# Swaps in a nanobody against a DUF3558 domain-containing protein

The nanobody covered a face of beta strands and the neighbouring loops on its target, a DUF3558 domain-containing protein from Mycobacteroides franklinii. This surface mixed small and aromatic residues with polar and charged ones. All structures and binding effects described here were computed, not measured.

Target sequence: MENNTCGCLAQARYGVTVAASNYTLDMDKKTYPDSSEFTINGRPARSFYLFQGNADTCAIDIAAPFGTYGVKVDSASGKFGDFPDCLTAARAHLDAFLPYFPA

Starting nanobody: QVQLQESGGGLVQAGGSLRLSCAASGSISRIDDAGWYRQAPGKEREFVAAIFSVGGTSYADSVKGRFTISRDNAKNTVYLQMNSLKPEDTAVYYCAVEFVSTPFVLYWGQGTQVTVSS

Residues are numbered sequentially along each chain, without an antibody scheme. Each design was made from, and compared with, the baseline, meaning the best nanobody up to that point.

1. The swap p.Gly55Ser replaced a CDR2 glycine that only grazed target Ala76. Predicted affinity improved over the starting baseline, and the swap was kept. Ser55 hydrogen-bonded to the side chain of target Asp74 and the backbones of Asp74 and Ala76, and rested against Ser75. Its small hydroxyl side chain probably suited the exposed polar groups where this strand became a loop.

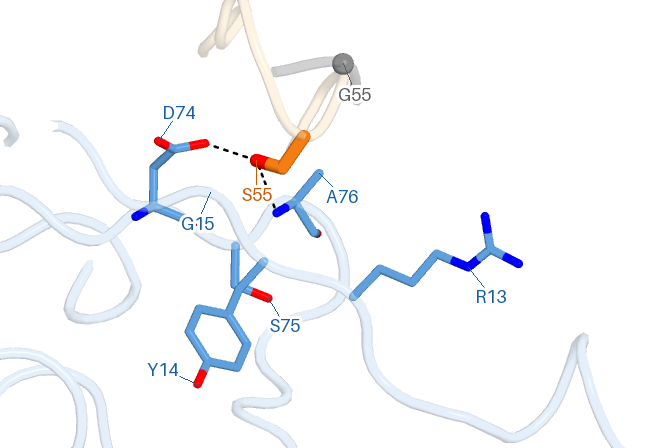
The p.Gly55Ser site, with the old residue in gray, the new in orange, and target residues including Asp74, Ser75 and Ala76 in blue. The close-ups each come from a single predicted structure, whose polar contacts are dashed; the text follows the consensus of the predictions, so the two can differ.

2. This design combined p.Gly35Tyr, at a CDR1 glycine that brushed target Phe51, with p.Ser55Glu, at the serine bonded to target Asp74 and Ala76. Following these swaps, predicted binding was greatly reduced, and both were dropped. Tyr35 lay against Phe51, but Glu55 found no lasting partner, and binder Asp32 lost its salt bridge to target Lys72. Repulsion between Glu55 and Asp74 may have contributed, though neither swap was tested alone.

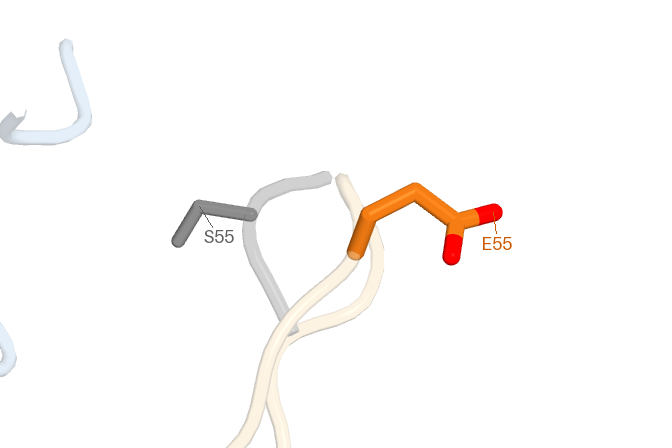
The p.Ser55Glu site, with the old binder laid onto the new pose and no target residue near enough to draw.

3. In CDR2, p.Phe52Tyr altered a ring lying against target Phe51, Thr57, Asp74 and Ala76, while p.Thr57Ala shortened a binder residue that skimmed Ala76. The sequence containing both was predicted to bind more tightly and became the baseline. Tyr52 kept the ring's contacts, reached target Ser75 and hydrogen-bonded to target Asn54 and Thr57, while binder Ala57 stayed peripheral. The added hydroxyl was a plausible cause, but the two swaps were not separated.

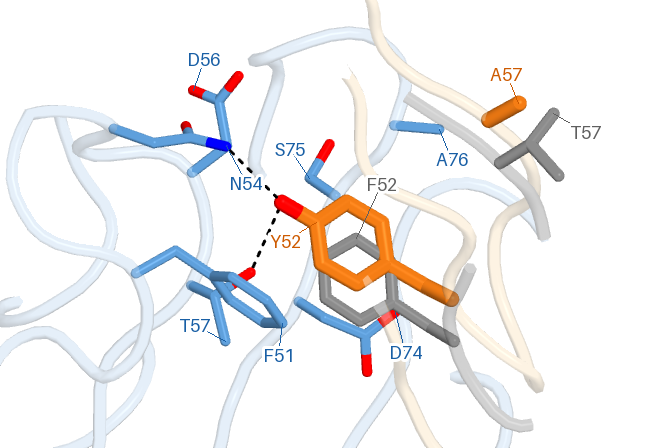
The p.Phe52Tyr and p.Thr57Ala sites, with target residues including Phe51, Asn54, Thr57 and Ala76.

4. With p.Ser58Gly, CDR2 lost a side chain in marginal contact with target Asp56 and Ala76. Judged against the baseline, the variant's modelled hold was looser, so serine stayed. Gly58 still grazed Ala76. The contacts explained little, although glycine may have made the backbone too flexible.

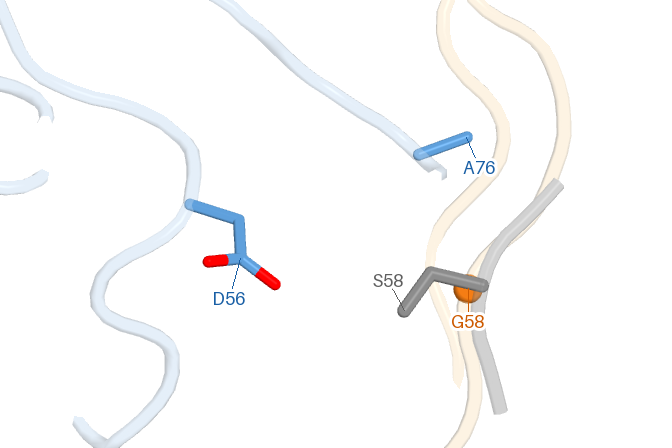
The p.Ser58Gly site beside target Asp56 and Ala76.

5. The swaps p.Asp32Tyr and p.Asp33Asn replaced CDR1 aspartates that each formed a salt bridge with target Lys72; Asp33 also touched target Phe51 and sat near the like-charged Asp74. The short version was likely worse binding in the prediction, and neither swap was kept. Binder Tyr32 met and hydrogen-bonded to target Thr17, while Asn33 scarcely reached Lys72 or Asp74. Losing the salt bridges together probably outweighed the new contact.

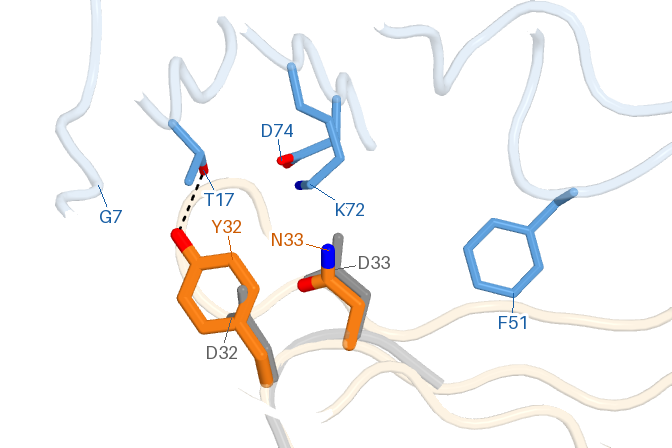
The p.Asp32Tyr and p.Asp33Asn sites, with target residues including Thr17, Phe51, Lys72 and Asp74.

6. The swap p.Val54Ala trimmed a CDR2 valine resting on target Leu9 and Gly15. Predicted affinity was roughly retained, and the baseline kept valine. Ala54 only skirted those residues and target Asp74, suggesting that the valine's packing contributed little.

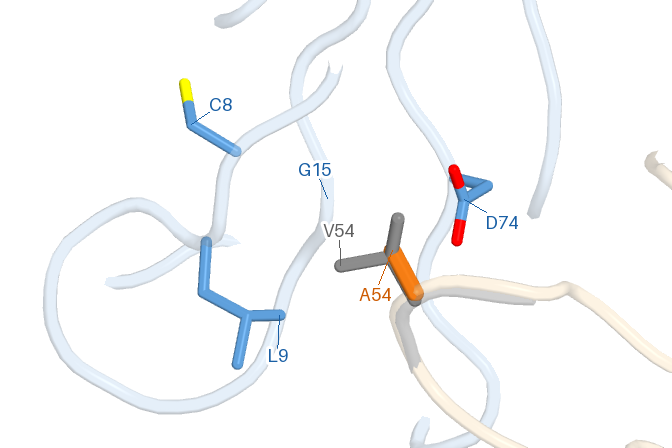
The p.Val54Ala site with target Cys8, Leu9, Gly15 and Asp74.

7. In CDR3, p.Glu98Ala removed a salt-bridge partner of target Lys72, and p.Phe104Ile replaced a ring spanning target Thr17, Ala19, Phe48, Ala59, Gly70, Val71 and Lys72. Following these swaps, computed binding fell sharply, and both were discarded. Ala98 had no stable contact, while Ile104 held much of the patch but lost Thr17 and Val71. The missing charge, the poorer coverage or both could have been responsible.

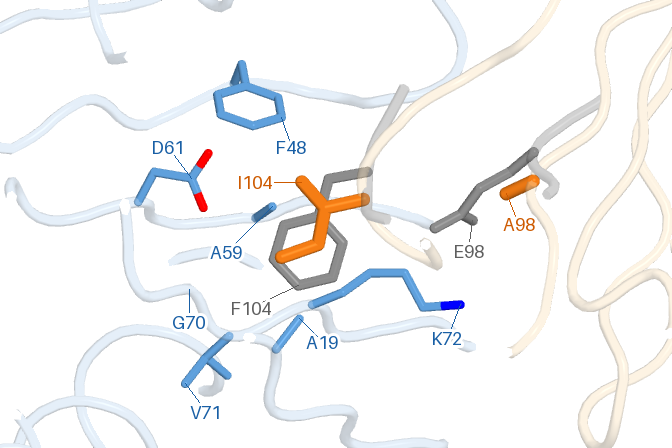
The p.Glu98Ala and p.Phe104Ile sites, with target residues including Ala19, Phe48, Val71 and Lys72.

8. The swap p.Asp33Met changed the CDR1 aspartate that touched target Phe51 and paired with Lys72, close to the acidic Asp74. The sequence containing it was predicted to bind more tightly and became the baseline. Met33 nestled against target Leu50, Phe51, Thr57 and Lys72. Binder Ser53 gained a hydrogen bond to Lys72, and binder Tyr52 traded its bond to target Thr57 for one to Asp56. A flexible, nonpolar chain probably filled this partly hydrophobic spot while relieving repulsion from Asp74, with binder Asp32 and Glu98 still pairing with the lysine.

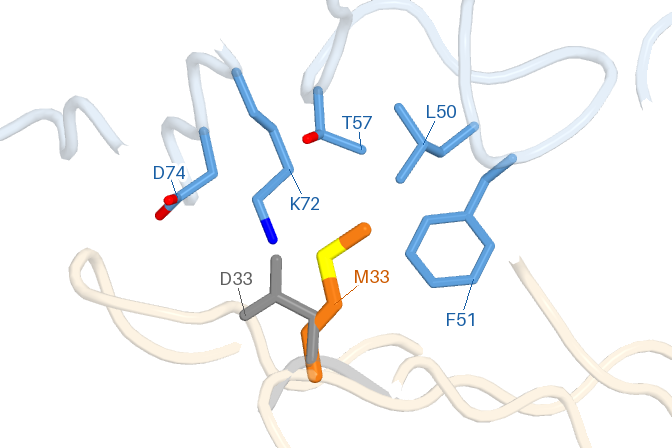
The p.Asp33Met site among target Leu50, Phe51, Thr57, Lys72 and Asp74.

9. With p.Phe104Pro, proline replaced the CDR3 ring lying across the target's strands, at a residue whose backbone hydrogen-bonded to target Tyr32. Against the baseline, the modelled hold was far looser, and phenylalanine stayed. Pro104 kept that bond but contacted only target Phe48, Leu50 and Ala59 besides. It was probably too compact to cover the floor formed by small residues such as target Ala19 and Gly70.

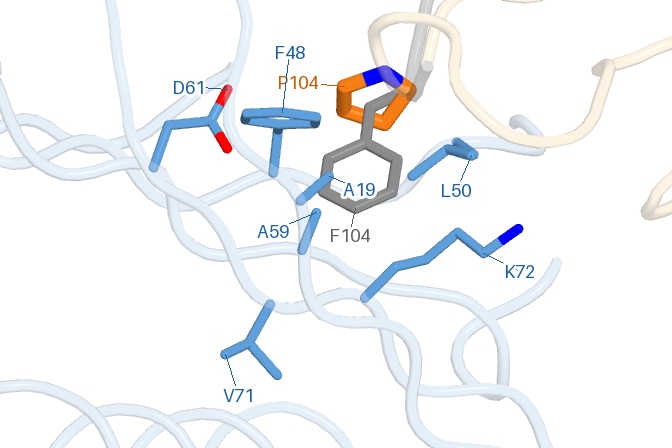
The p.Phe104Pro site, with target residues including Ala19, Phe48, Leu50 and Ala59.

10. The swap p.Pro103Ser replaced a CDR3 proline seated on target Ala19. In short, much worse binding was expected, and the swap was dropped. Ser103 left Ala19 and hardly reached target Ser21, while binder Tyr52 lost its contacts with target Asp56. Proline may have supplied both a nonpolar contact and a rigid loop shape.

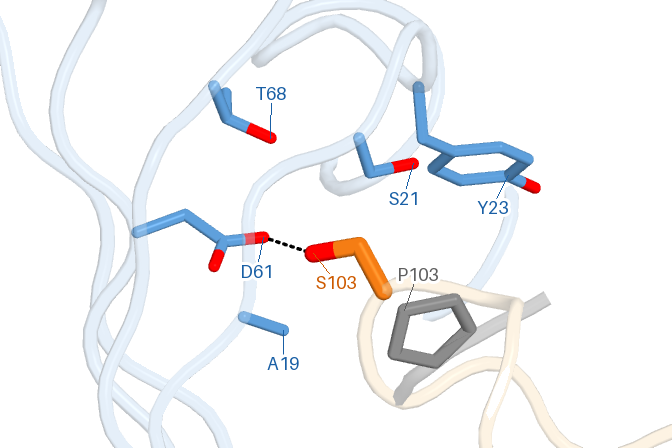
The p.Pro103Ser site, with target residues including Ala19, Ser21 and Tyr23.

11. The swap p.Pro103Leu put a larger nonpolar residue in place of the same proline on target Ala19. Predicted affinity diminished versus the baseline, which kept proline. Leu103 touched both Ala19 and target Thr17, but binder Phe104 lost its own Thr17 contact. Nonpolar packing apparently made up only in part for proline's backbone restraint.

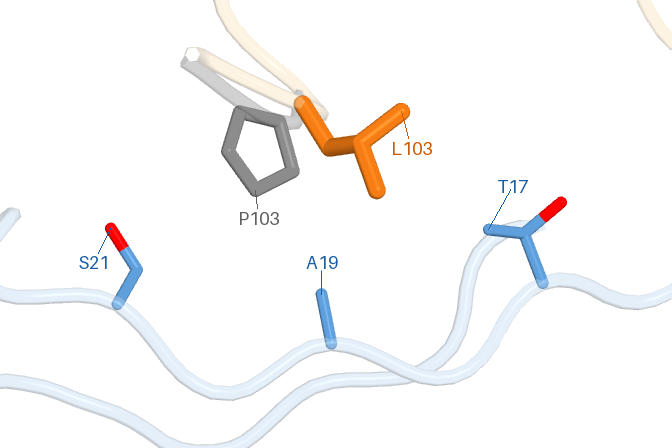
The p.Pro103Leu site with target Thr17, Ala19 and Ser21.

12. With p.Phe104Gly, CDR3 gave up the whole side chain that covered the patch around target Phe48, Ala59 and Gly70. Following the swap, predicted binding was greatly reduced, and the baseline stood. Gly104 retained only the backbone bond to target Tyr32, and binder Leu106 lost its contacts with target Tyr32 and Leu50. The ring probably both filled the patch and steadied the adjoining loop.

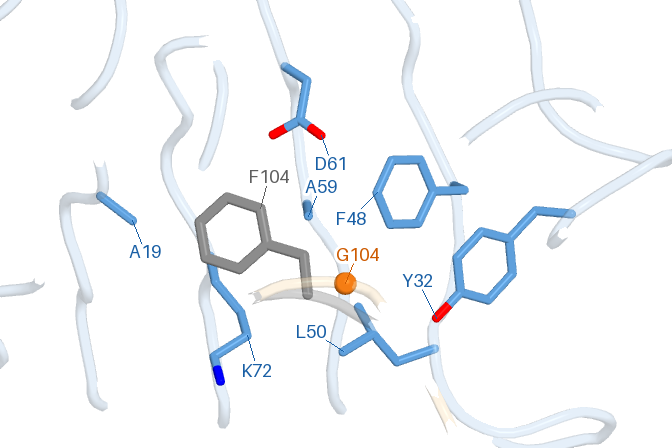
The p.Phe104Gly site, with target residues including Tyr32, Phe48, Leu50 and Ala59.

13. At the base of CDR3, p.Ala96Val enlarged a residue that just reached target Phe51. This sequence was predicted to bind more loosely and was set aside. Val96 made fuller contact with Phe51, but the hydrogen bonds from binder Tyr52 to target Asp56 and from binder Ser53 to target Lys72 disappeared. The extra bulk may have shifted the way CDR2 met the target.

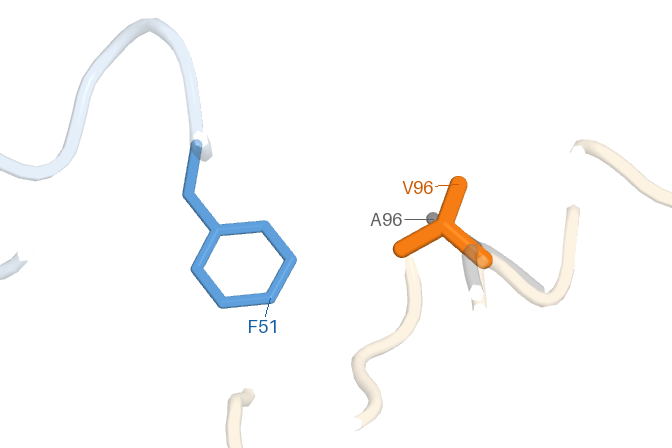
The p.Ala96Val site beside target Phe51.

14. The swap p.Tyr52Gly removed the CDR2 side chain that lay against target Phe51, Thr57 and Asp74 through Ala76 and hydrogen-bonded to Asn54 and Asp56. Judged against the baseline, the computed hold was looser, so tyrosine stayed. Gly52 made no persistent contact, though binder Ser58 picked up a bond to Asn54. That probably could not replace a ring bridging neighbouring target loops.

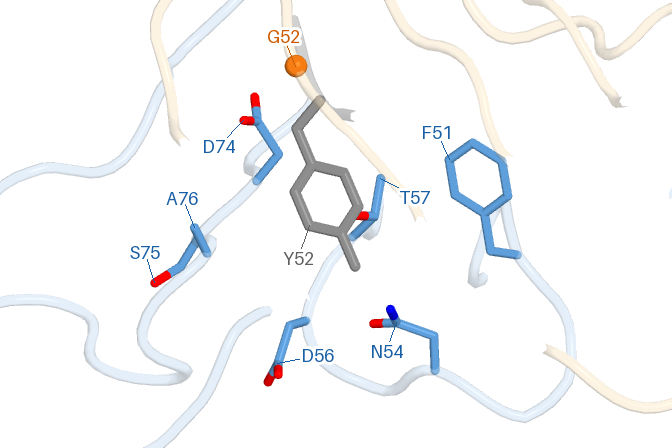
The p.Tyr52Gly site, with target residues including Phe51, Asn54, Asp56 and Asp74.

15. With p.Met33Tyr, an aromatic ring replaced the CDR1 methionine lodged among target Leu50, Phe51, Thr57 and Lys72. The prediction, in short, was much worse binding, and methionine remained. Tyr33 kept only Phe51 and Thr57, while binder Ala50 and Tyr52 lost contact with Phe51 and Tyr52 lost its bond to target Asn54. The rigid ring likely fitted poorly where methionine could bend.

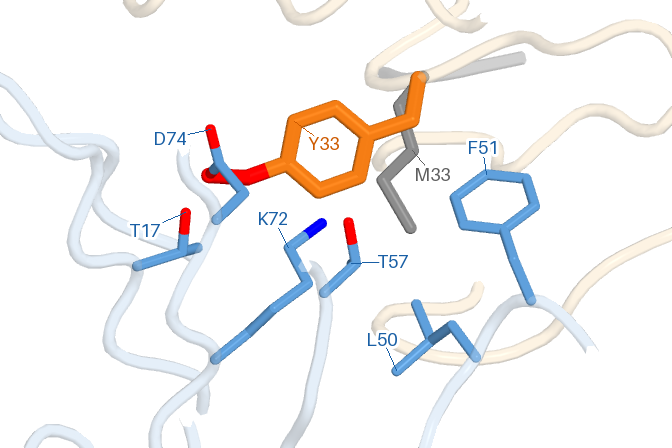
The p.Met33Tyr site, with target residues including Leu50, Phe51, Thr57 and Lys72.

16. The swap p.Val105Pro changed a CDR3 valine leaning on target Tyr23. Predicted affinity diminished steeply versus the baseline, and the swap was rejected. Pro105 still met Tyr23, but binder Leu106 lost its backbone bond to target Tyr32, and binder Phe104 lost target Thr17. Proline probably distorted the backbone that positioned these neighbours.

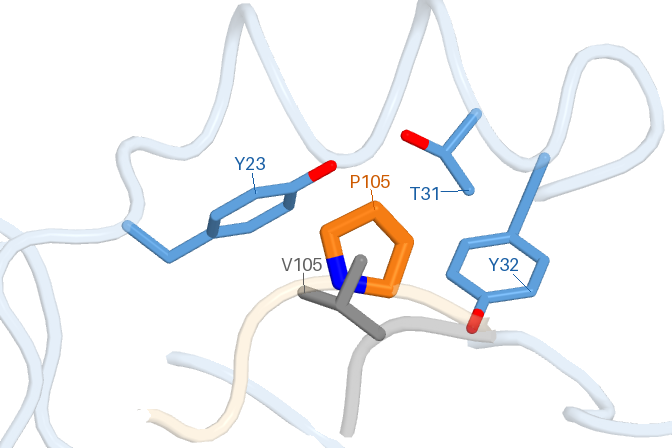
The p.Val105Pro site with target Tyr23, Thr31 and Tyr32.

17. The swap p.Pro103Tyr placed a large aromatic residue where the CDR3 proline met target Ala19. Following it, modelled binding was much reduced, and proline was retained. Tyr103 spread over target Ala19, Ala20, Ser21, Tyr23 and Asp61, hydrogen-bonding to Asp61, Thr68 and the Gly70 backbone. However, binder Tyr52 lost target Asp56, and binder Ser55 lost its backbone bond to target Asp74. The added contacts apparently could not offset the loss of proline's rigidity and the disturbance to CDR2.

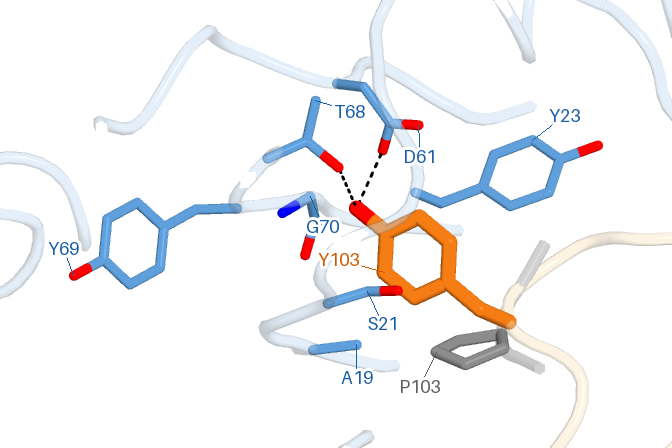
The p.Pro103Tyr site, with target residues including Ala19, Tyr23, Asp61, Thr68 and Gly70.

The best nanobody overall was design 8, carrying p.Asp33Met, p.Phe52Tyr, p.Gly55Ser and p.Thr57Ala. It was predicted to bind far better than the starting nanobody, and its interface was modelled with confidence.

Final nanobody: QVQLQESGGGLVQAGGSLRLSCAASGSISRIDMAGWYRQAPGKEREFVAAIYSVSGASYADSVKGRFTISRDNAKNTVYLQMNSLKPEDTAVYYCAVEFVSTPFVLYWGQGTQVTVSS

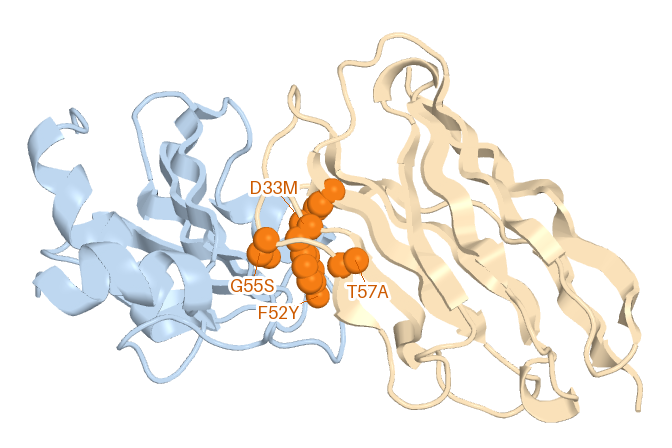
The whole final complex, with the target in pale blue, the binder in pale orange and side chains that differ from the start as orange spheres.

On the target's strands, the predictions favored a broad aromatic ring at binder position 104, flanked by Pro103 and Val105, with the backbones of Phe104 and Leu106 bonded to target Tyr32. Beside target Leu50 and Phe51 they favored a flexible, nonpolar methionine at binder position 33, with the acidic Asp32 and Glu98 retained against target Lys72. In CDR2 they favored hydroxyl-bearing residues: Tyr52 reaching target Asn54 and Asp56, and the small Ser55 against target Asp74 through Ala76. Binder position 54 tolerated trimming to alanine.

The predictions disfavored shrinking binder Phe104, replacing Pro103, and introducing proline at 105, glycine at 52 or 58, tyrosine at 33 or valine at 96. Paired swaps also suggested caution about an acid at 55 or removing partners of target Lys72 without compensating packing. Extra local contacts did not ensure better predicted binding, particularly when hydrogen bonds elsewhere were lost.